Our starting design is a 78-residue helical minibinder, sitting with its second and third helices, and the loop between them, against molybdenum cofactor guanylyltransferase from Gammaproteobacteria.

Here is the target: MNNISGIILAGGKARRMGGEDKGLTRLQGKPMVQHVIERLTPQLSTLVISANRNQERYQQYGYPVVADGDEQFQGPLAGIASGIQATDTPLVLVSPCDTPLLPTNLVSRLYNLLQQSDSPIAVAHDGERLQQLCFLAKRSILDSITEQLEQEQRRVQQWINSLNPVICTFDQPIAFSNINTPEEQQRIAQQLEENR

And here is the starting binder: MEEKLKKEMLALQKEYKGKKMNIFQRAVFGLFGDNDMSFEKKLKIILRLAKRNPGEQSEKFKKLLKEIKKVYKELKKR

Every structure is predicted, and every effect on binding is a computed judgment of the interface, not a measurement.

On the binder's helix 2, I23, R26 and L31 lie along a target surface that includes I167 and T169. In the binder's loop, D34 and D36 form salt bridges with target R109, while R48 and R52 on helix 3 pair with target D171. This is our first reference, the design each variant is built from and compared with until one outperforms it.

We begin with A27P, which underperforms in silico by a wide margin. A27, on helix 2, only grazes target I167 and T169, yet with proline the binder has no reliable pose. Proline lacks the backbone hydrogen a helix needs, so it may distort this one.

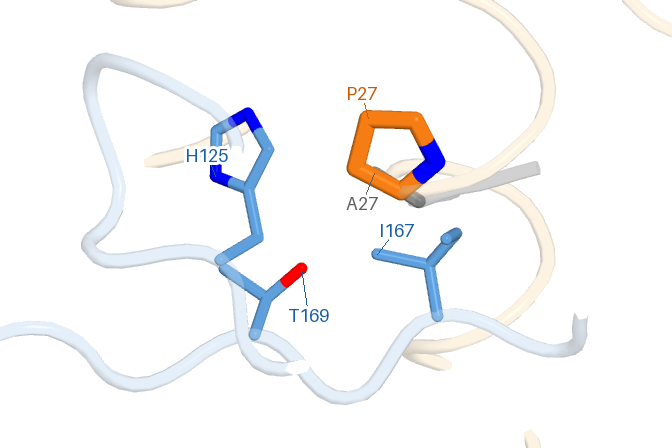
A27P beside target H125, I167 and T169, with the old side chain gray, the new one orange and target residues blue. The close-ups each come from a single predicted structure, whose polar contacts are dashed; the description keeps to bonds found in a majority of the models.

N35G with L49F underperforms the reference in silico. The binder's loop loses its faint touch on target Q116, while position 49 on helix 3, already against target G127, now reaches H125 too. A looser loop or a bulky ring could be responsible.

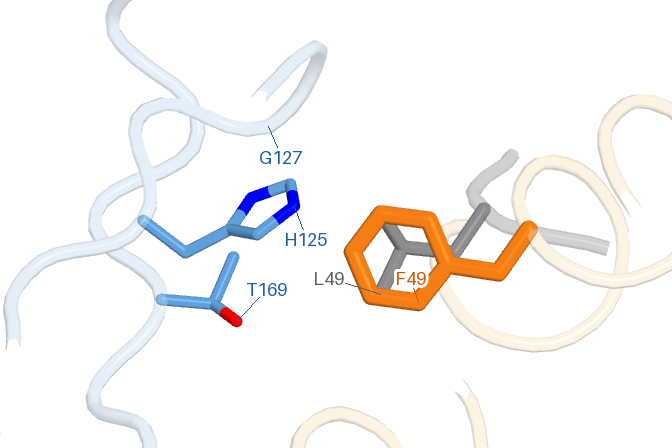
L49F with target H125, G127 and T169.

Combine A27K with D36K, and the variant heavily underperforms in silico, with no dependable placement. Lysine may be too long for alanine's space, and reversing the charge at 36 would turn attraction to target R109 into repulsion. We cannot separate the two effects here.

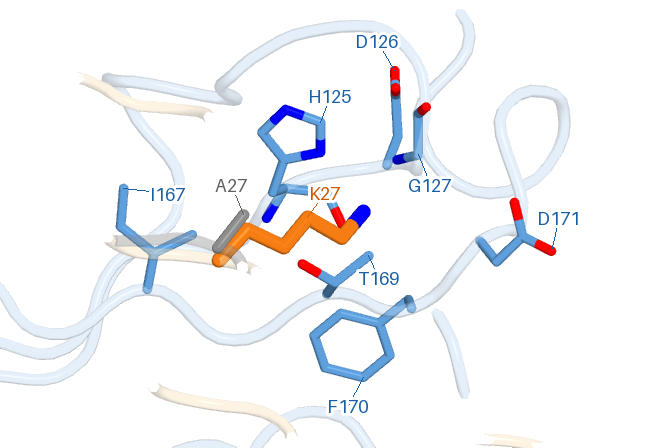
A27K laid onto the earlier pose, near target H125, I167 and T169.

Now L31T, which greatly outperforms the reference in silico. Where leucine on helix 2 rested against target T169, threonine makes a hydrogen bond to it, and binder I45 settles against T169 as well. A small polar side chain probably suits that hydroxyl and lets helix 3 approach. This variant becomes the reference.

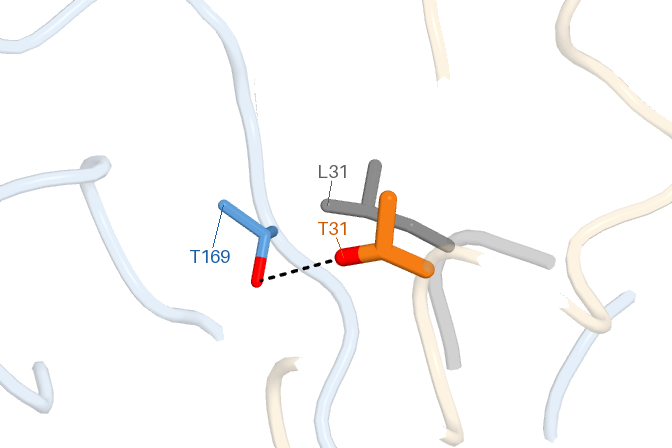
L31T with target T169.

With A27Q and G30A, both on helix 2, the design underperforms sharply in silico. Q27 hydrogen-bonds to target H125 and T169 and lies against I167, while A30 only skims the surface, as glycine did. But the T31 hydrogen bond disappears, as does the packing of binder I23 on target L130 and of binder R26 on target P165. The extra bulk may shift the helix, so that new contacts come at the expense of better ones.

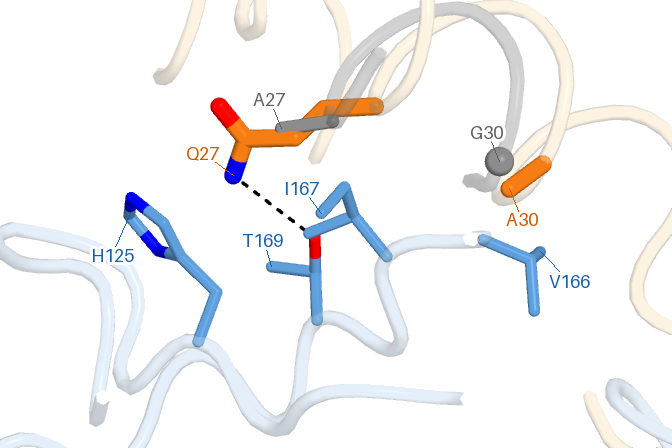
A27Q and G30A with target H125, V166, I167 and T169.

What about L49F alone? In silico, it underperforms by a long way. In this reference L49 just brushes target H125, G127 and T169, and phenylalanine presses against them all. The contacts do not explain the loss, though the rigid ring may fit awkwardly.

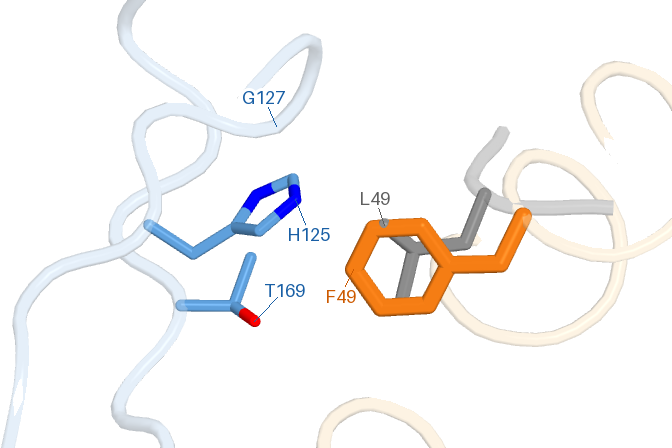
L49F among target H125, G127 and T169.

K44N performs on a par with the reference in silico. Neither side chain at this helix 3 position holds on to the target, which may be why, although a hydrogen bond does appear between binder N35 and target Q116. The mutation is not kept.

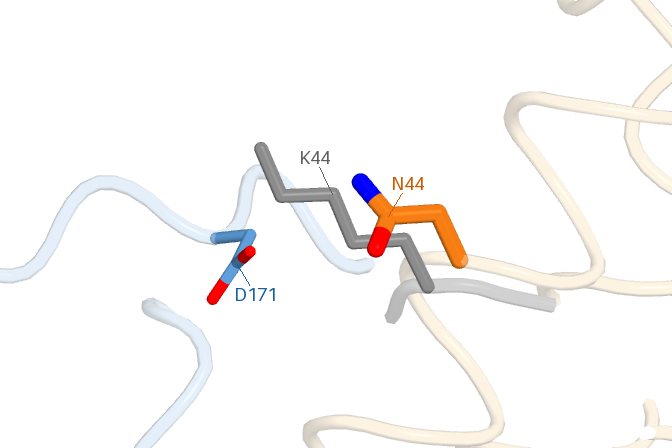
K44N with target D171.

For R26K, the result in silico is about even. Lysine keeps the hydrogen bond to target N164 and the packing against P165 and I167, though it loses arginine's bond to the P165 backbone. Either long, positive side chain seems to serve, and the reference retains arginine.

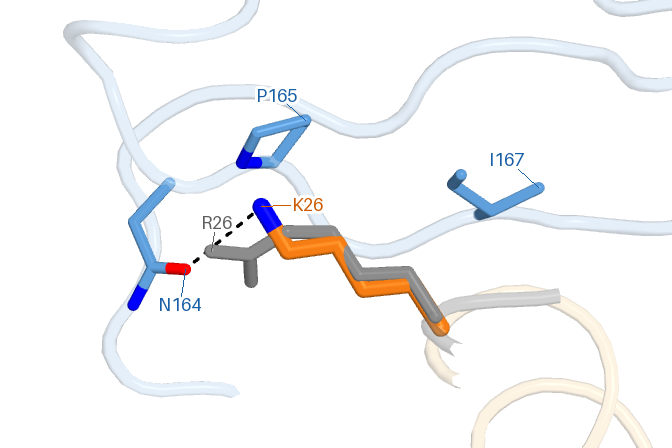
R26K with target N164, P165 and I167.

Next come I23T, D36W and I45N, which together severely underperform in silico. In the reference, I23 lies against target L130 and I167, D36 against target R109 and N112, hydrogen-bonding to the latter, and I45 against target T169 and D171. The variant cannot be placed with confidence. Perhaps tryptophan crowds a polar patch, or asparagine gives up useful packing, but no single mutation can take the blame.

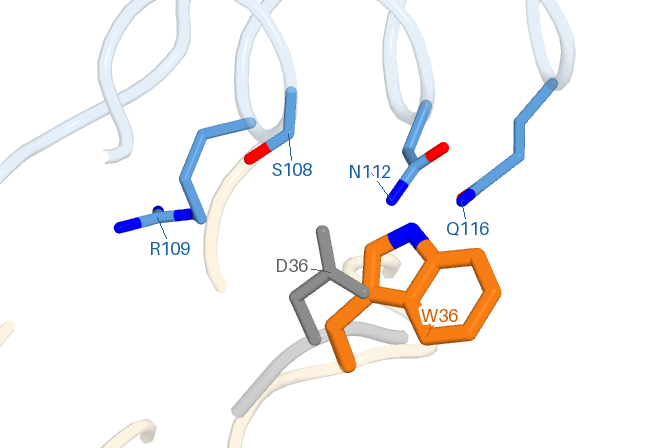
D36W laid onto the earlier pose, with target S108, R109, N112 and Q116.

Pair I23T with N35P, and the variant outperforms the reference in silico. T23 keeps hold of target L130 but lets go of I167. In the loop, where N35 hardly reached target Q116, P35 nestles against N112, L113 and Q116. Proline may stiffen the loop and offer a nonpolar face to that target helix, though its effect is not isolated. Both mutations go into the new reference.

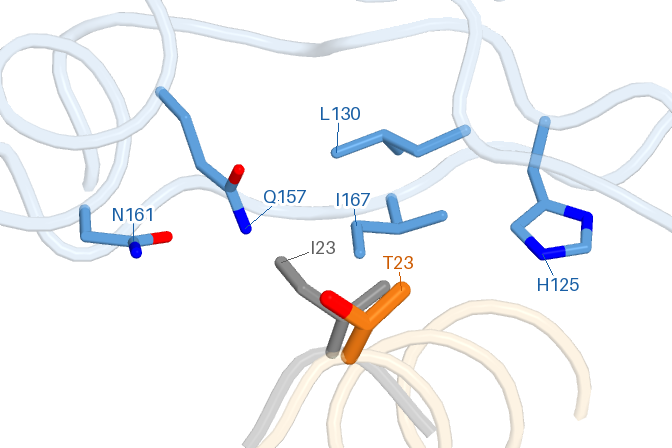
I23T with target H125, L130, Q157, N161 and I167.

Adding G33D leaves performance in silico essentially unchanged. Aspartate on helix 2, like glycine, makes only glancing contact with target L113 and Q116. The hydrogen bond from binder T31 to target T169 drops out, which suggests that this bond is not the whole benefit of threonine. We keep the reference.

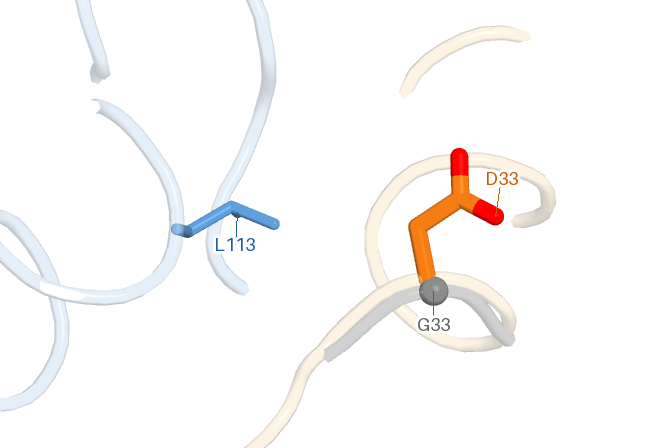
G33D with target L113.

L10E, G33N and S58N together outperform the reference in silico. Position 10 on helix 1 and position 58 in a loop have no lasting target contact before or after. N33 still only grazes target L113 and Q116, and binder T23 slips off target L130. So the contacts leave this gain unexplained. All three mutations are carried forward as the reference.

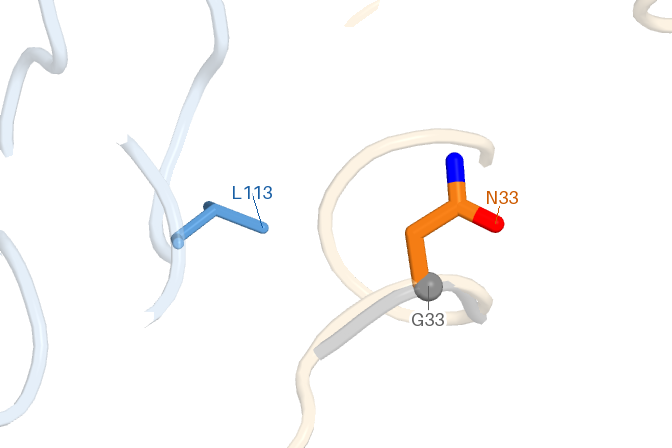
G33N with target L113.

Take G30I, and the design underperforms drastically in silico. Glycine on helix 2 sits just within reach of target L113, V166 and I167, and with isoleucine no convincing pose emerges. Those neighbors are hydrophobic, but there seems to be no room for a branched side chain.

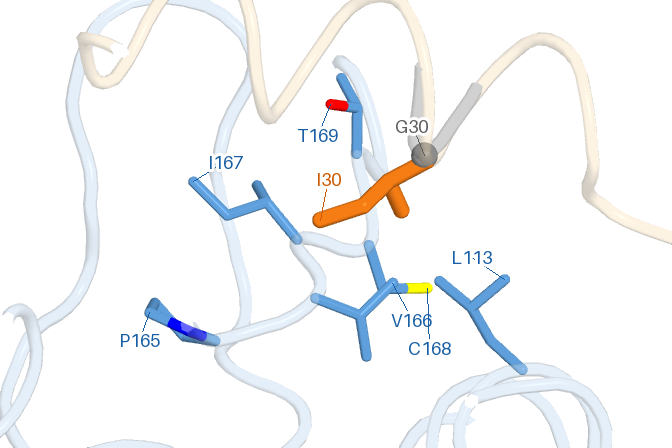
G30I laid onto the earlier pose, near target L113, V166 and I167.

A variant with R26L, G30I and D34E strongly underperforms in silico, and its position on the target is uncertain. Leucine cannot make arginine's hydrogen bonds to target N164 and P165, and glutamate lengthens the side chain that pairs with target R109. Since G30I alone is enough for a large loss, we learn little about the other two.

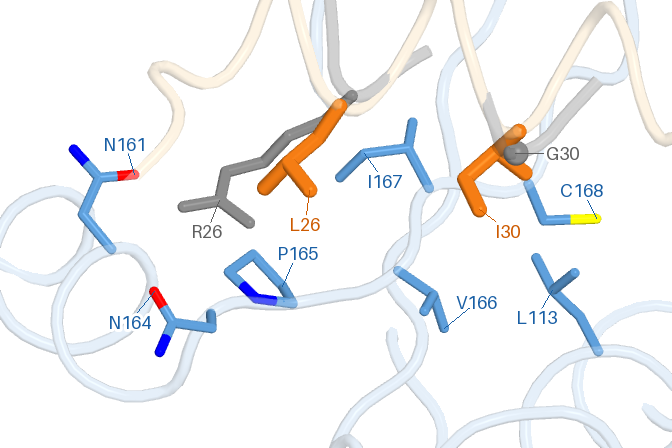
R26L and G30I near target L113, N164, P165 and I167.

A27K by itself underperforms in silico by a large margin. Alanine's light touch on target H125, I167 and T169 gives way to a complex with no trustworthy arrangement. So lysine does this without D36K, plausibly because a long, charged side chain cannot fit where the helix runs so close.

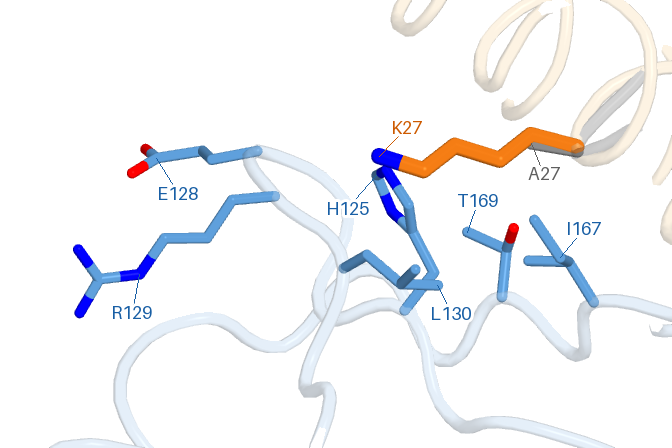
A27K laid onto the earlier pose, near target H125, L130, I167 and T169.

That leaves our best design, carrying L10E, I23T, L31T, G33N, N35P and S58N. It far outperforms the start in silico, and its interface is predicted with confidence.

Its sequence is: MEEKLKKEMEALQKEYKGKKMNTFQRAVFGTFNDPDMSFEKKLKIILRLAKRNPGEQNEKFKKLLKEIKKVYKELKKR

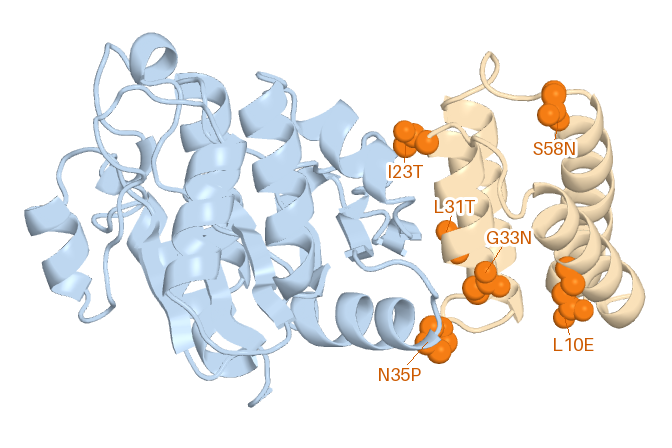
The whole final complex, with the target pale blue, the binder pale orange and side chains that differ from the start as orange spheres.

So what does this target want? On the binder's helix 2, the predictions favor a long, positive side chain at 26 for target N164, P165 and I167, very small residues at 27 and 30, and threonine at 31 facing target T169. In the loop, the favored design has D34 paired with target R109, D36 hydrogen-bonded to target N112, and P35, which arrived together with T23, against target N112, L113 and Q116. On helix 3, it keeps aliphatic I45 against target T169 and D171, L49 against target G127, and positive R48 and R52 around target D171.

The predictions argue against proline or long side chains at binder position 27, bulk at 30 and phenylalanine at 49. Lysine and tryptophan at 36 are suspect too, though seen only alongside other mutations. Where a small residue scarcely meets this target, the predictions favor leaving it small if, as at 27 and 30, it may be what lets the helix sit close.